Nanobody design against a Mobiluncus methyltransferase

This site asks a binder to cover aromatic and aliphatic side chains while accommodating the acidic and polar groups beside them, across both helices and loops. It belongs to the methylated-DNA--[protein]-cysteine S-methyltransferase of an uncultured Mobiluncus species. Every structure and outcome here is a prediction, not an experimental measurement.

Target sequence: MPQRREYWDSRPLSTPLGWMYLAASEQGLTRCVLDENPTKTHAPGDSLHTNSAHQAPELNGRIATECPIPGMPTAARNLCNLTRSQLEEYFAGTRRSFRIPLDLSGSEFRRRIWQTCAAISYGHTRTYSQLAVEAGSPGAARAVGQAMHSNPVVIIVPCHRVVAARGLGGYGPGIEIKQWLLDWERQHGR

Starting nanobody (VHH), numbered sequentially rather than by an antibody scheme: EVQLLESGGGEVQPGGSLRLSCAASGFTLYFYRMHWYRQAPGKQREWVSTISVFGRTNYAESVKGRFTISRDNAKNTLYLQMSSLRAEDTAVYYCARGFGGRADPDVWGQGTLVTVKP

1. The T28L, Y30T, F31I, G100T variant was dropped, with much weaker predicted binding. In the starting CDR1, Y30 and F31 had rested on target W180 and D183, with F31 also reaching W184 and Q187. Removing both rings may have undermined that patch, but the variant could not be placed reliably.

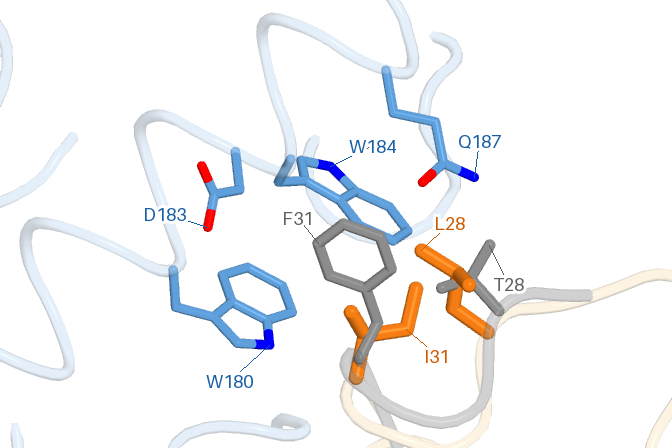
F31I and T28L overlaid on the earlier pose near target W180, D183, W184 and Q187, with old side chains gray, new ones orange and target residues blue. Throughout, dashed lines are the polar contacts of just the one model drawn; some don't hold up in repeat predictions, and the text doesn't count them.

2. F54I with N58Y seemed to enhance predicted affinity greatly, and both were carried forward. In CDR2, I54 held onto target E176 and I177 but gave up L17 and W180. Binder position 58 traded a hydrogen bond to the target's T41 backbone for one to E36, plus packing against N37 and P38. The pose shifted, and either change could have driven the gain.

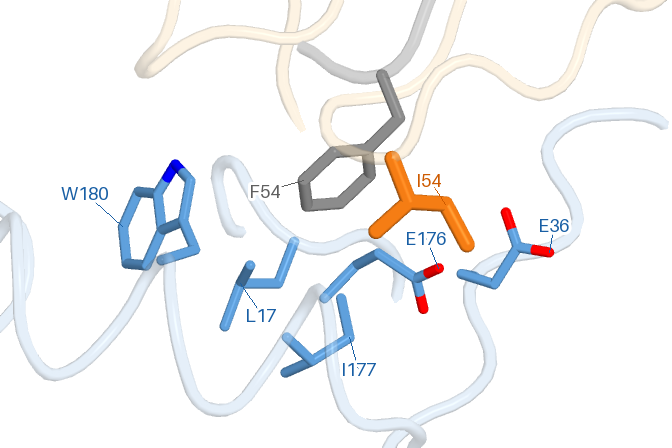
F54I beside target L17, E176, I177 and W180.

3. Against the best design so far, F31L with G101Y sharply lowered predicted affinity. No dependable pose emerged. Leucine may have covered the target helix around W180 less well, or tyrosine may have been too bulky where the binder's glycine had skimmed target W19 and P38.

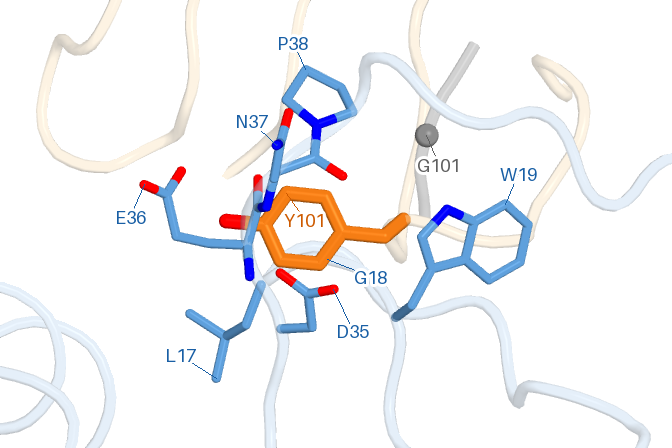
G101Y overlaid on the earlier pose near target G18, W19 and P38.

4. The S52N, V53P, I54F variant was set aside, with weaker modelled binding. Binder F54 regained target L17 and W180, but P53 only grazed W180, which valine had packed against. Proline may also have constrained CDR2 unfavorably.

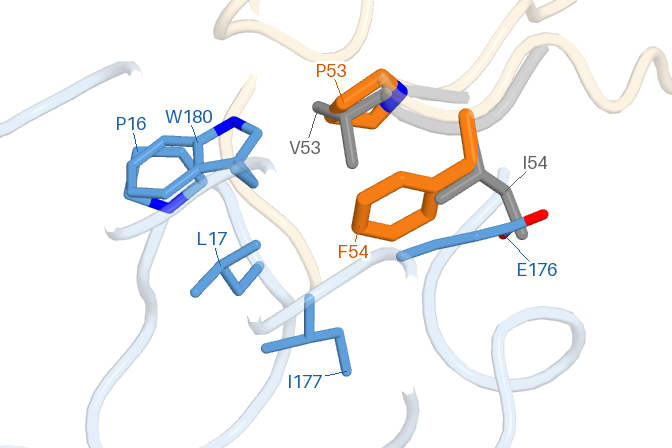
I54F and V53P near target P16, L17 and W180, with the old binder overlaid on the new pose.

5. G101V, R102G and A103R appeared to enhance computed affinity and were kept. In CDR3, V101 made backbone hydrogen bonds to target S14 and T15 and nestled against S14, G18 and W19. Binder R103 also hydrogen-bonded to target S14, and in the shifted pose binder F99 settled against target F91 and W184. This closer fit plausibly outweighed a lost salt bridge between binder R56 and target E36.

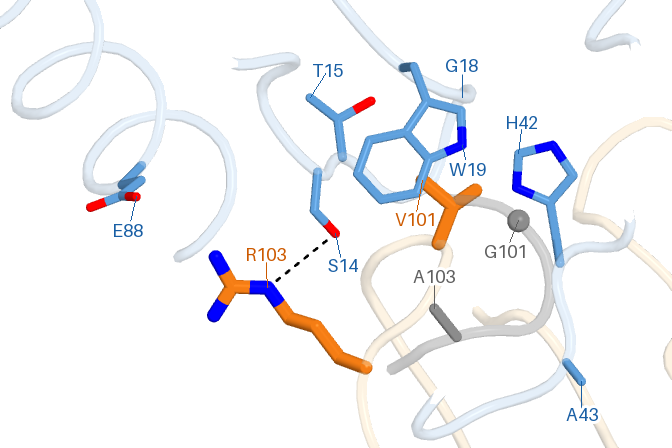
G101V and A103R beside target S14, T15, G18 and W19.

6. With that design as the baseline, S52N plus I54F lowered predicted affinity. Binder F54 added contact with target L17, while N52 only brushed target P38 and H42. These contacts do not explain the decline.

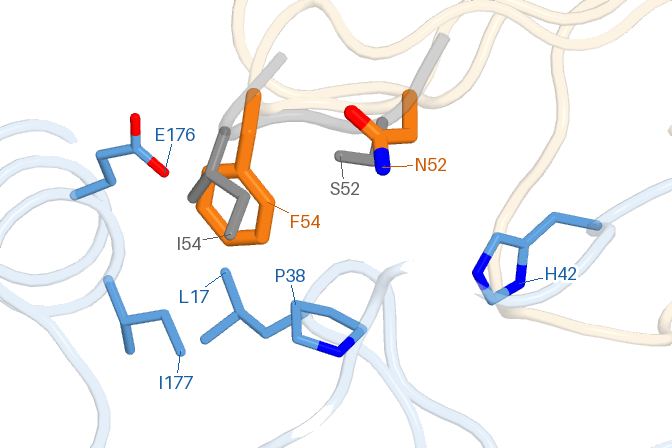
I54F and S52N near target L17, P38, H42 and I177.

7. The V53P, I54F, Y58S variant was predicted to bind worse and was dropped. Proline loosened the packing that binder V53 had made with target P16, L17 and W180, and serine gave up the tyrosine's contact with target H42. Binder F54 touched more of the target, apparently without compensating.

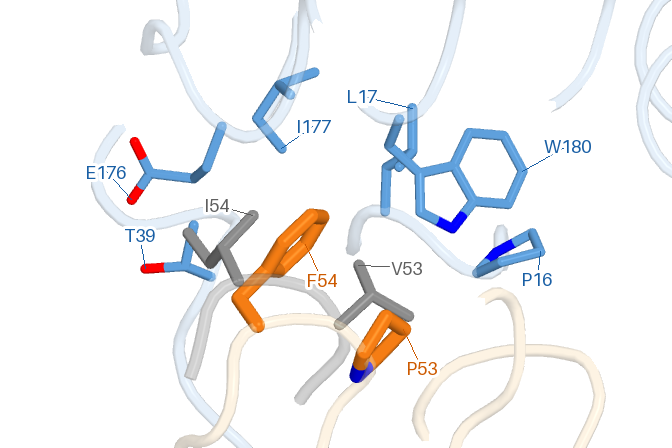
I54F and V53P beside target P16, L17, T39 and W180.

8. Y30V, R33I and G102N seemed to diminish modelled affinity severely. Valine lost the tyrosine's hydrogen bond to target D183 and most of its contact with W180. Binder I33 and N102 gained packing on target P16 and W19, respectively, but CDR3 lost hydrogen bonds to target S14 and T15. Either region could account for the drop.

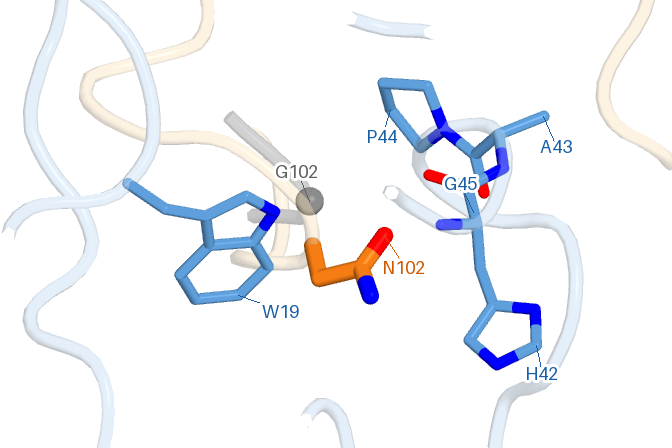
G102N near target W19, H42 and P44.

9. Relative to the best design so far, R33N, Y58S, G100Q and D104P raised predicted affinity, and all were carried forward. Binder N33 hydrogen-bonded to the backbone of target P16, a residue the arginine had only grazed. Binder Q100 bonded to the target's S14 backbone and lay against S14 and T15. Amides suit exposed backbone, so these are likely contributors, although binder S58 and P104, which made no lasting contact, could have acted indirectly.

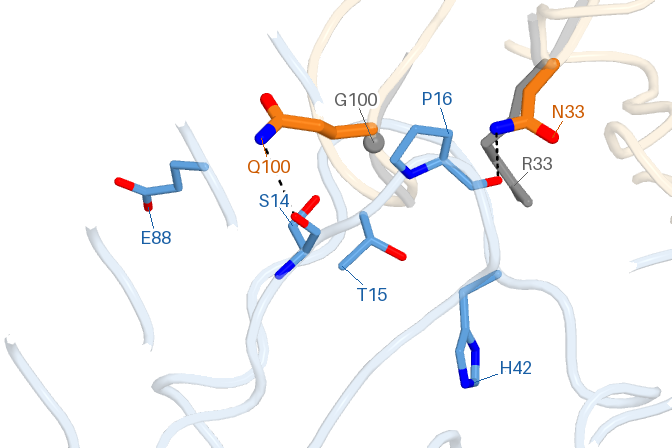
G100Q and R33N beside target S14, T15 and P16.

10. The I54W, Q100S, G102A, R103Q variant was discarded, with far weaker expected binding. Its pose was uncertain. Tryptophan might have crowded target E176 and I177, and serine might have fallen short of the target's S14 backbone.

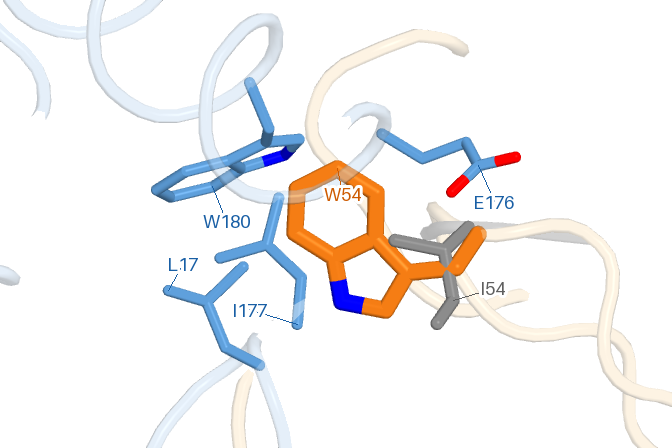
I54W overlaid on the earlier pose near target L17, E176, I177 and W180.

11. N33W with Q100T appeared to diminish predicted affinity greatly. The new residues still hydrogen-bonded to target P16 and S14, respectively, but binder I54 lost its packing on target I177, as did binder F99 on target W180. Accommodating the large indole may have disturbed the fit elsewhere.

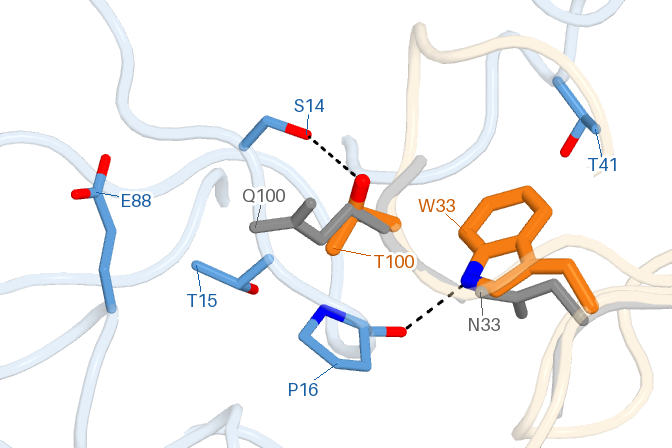
Q100T and N33W beside target S14, T15 and P16.

12. Compared with the best design so far, N33M, I54R, R56M and R103Y lowered computed affinity steeply. Binder M33 lost the hydrogen bond to target P16, while R54 left target E176 and bonded to the P173 backbone. The pose moved and binder F99 came off target W180, losses that binder Y103's new packing on target S14 apparently could not offset.

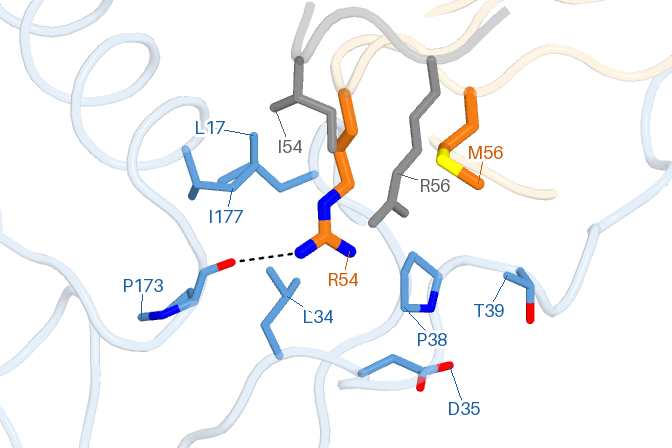
I54R and R56M near target P38, P173 and I177.

13. The Y30R, N33G variant was dropped, with much poorer predicted binding. Arginine formed a salt bridge with target D183 but abandoned W180, and glycine lost the bond to target P16 as the pose shifted. Charge pairing seemingly could not repay those combined losses.

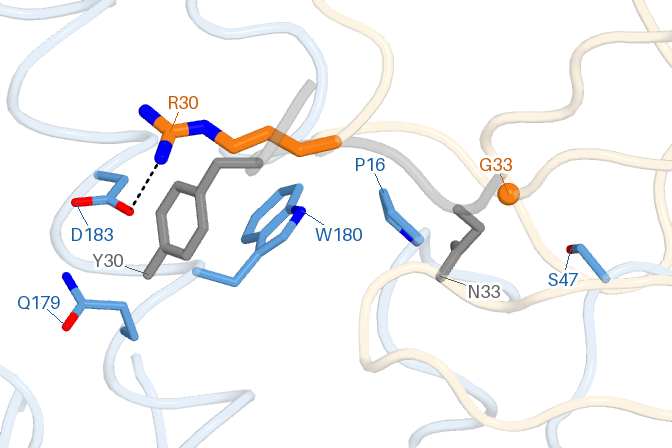
Y30R and N33G near target P16, W180 and D183.

14. F31L, F99S and V101I seemed to reduce modelled affinity drastically. Despite a shifted pose, binder L31 and I101 kept their predecessors' contacts. S99, however, lost the ring's packing against target P16, F91, W180 and W184, making it the likeliest cause.

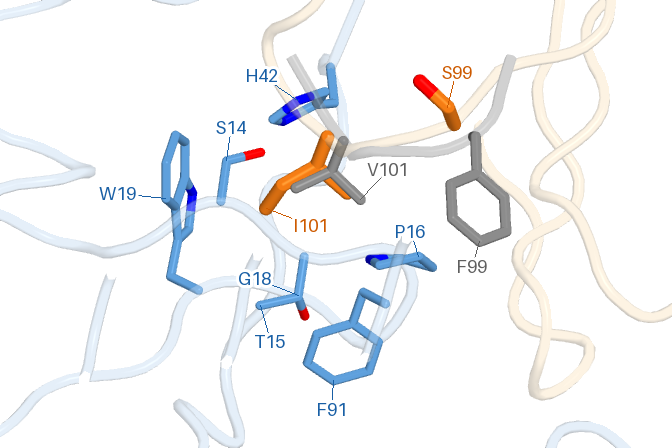
V101I and F99S beside target P16, W19, H42 and F91.

15. Against the best design so far, S58D, F99L and V101G greatly lowered predicted affinity. The pose shifted, and binder L99, though hydrophobic, found no stable contact. Binder G101 still hydrogen-bonded to target S14 but had no side chain to cover G18 and W19. Lost CDR3 packing probably contributed.

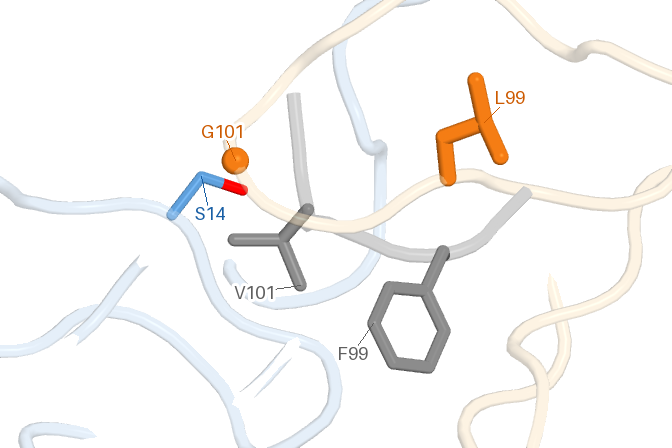
V101G and F99L near target S14, with the old binder overlaid on the new pose.

16. The Y30K, F31I variant was predicted to bind far worse and was dropped. The nanobody adopted a different pose in which neither new residue held the target, suggesting that the CDR1 rings had helped anchor it around target W180.

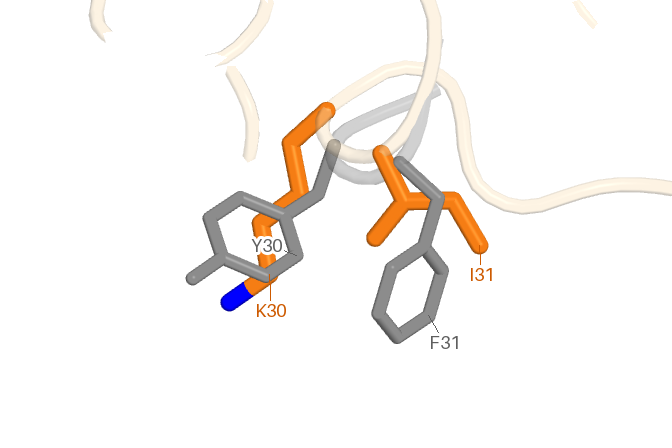
F31I and Y30K, with the old binder overlaid on the new pose.

The overall best design came from trial 9 and carried R33N, F54I, N58S, G100Q, G101V, R102G, A103R and D104P relative to the start. It was predicted to bind far better than the starting nanobody, with a confidently modelled interface.

Final sequence: EVQLLESGGGEVQPGGSLRLSCAASGFTLYFYNMHWYRQAPGKQREWVSTISVIGRTSYAESVKGRFTISRDNAKNTLYLQMSSLRAEDTAVYYCARGFQVGRPPDVWGQGTLVTVKP

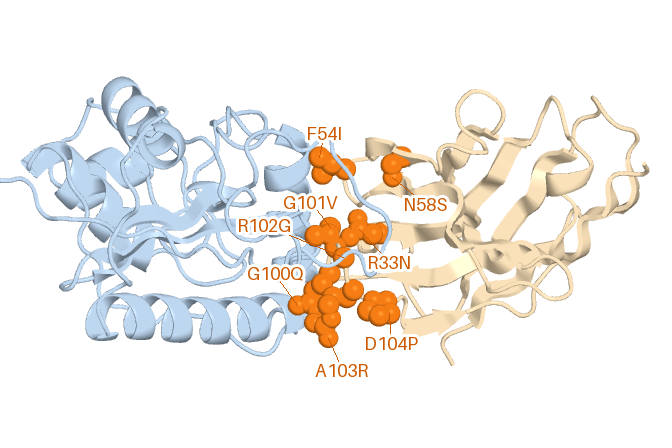
The final complex, with the target pale blue, the binder pale orange and side chains that differ from the start as orange spheres.

The predictions favor aromatic coverage of the target helix around W180, through binder Y30, whose hydroxyl can also bond to target D183, and binder F31 and F99. Along the target's S14 to P16 loop, they favor hydrogen bonding from amide side chains at binder positions 33 and 100 and from the backbone of 101, where valine also covers target G18 and W19. In CDR2, they favor compact branched residues: V53 against target L17 and W180, and I54 against target E176 and I177, with binder R56 resting on target P38.

The predictions argue against removing the binder's rings at 30, 31 and 99, replacing N33, or putting proline at 53 or an aromatic residue at 54. Because every trial combined changes, these preferences for individual positions remain inferences.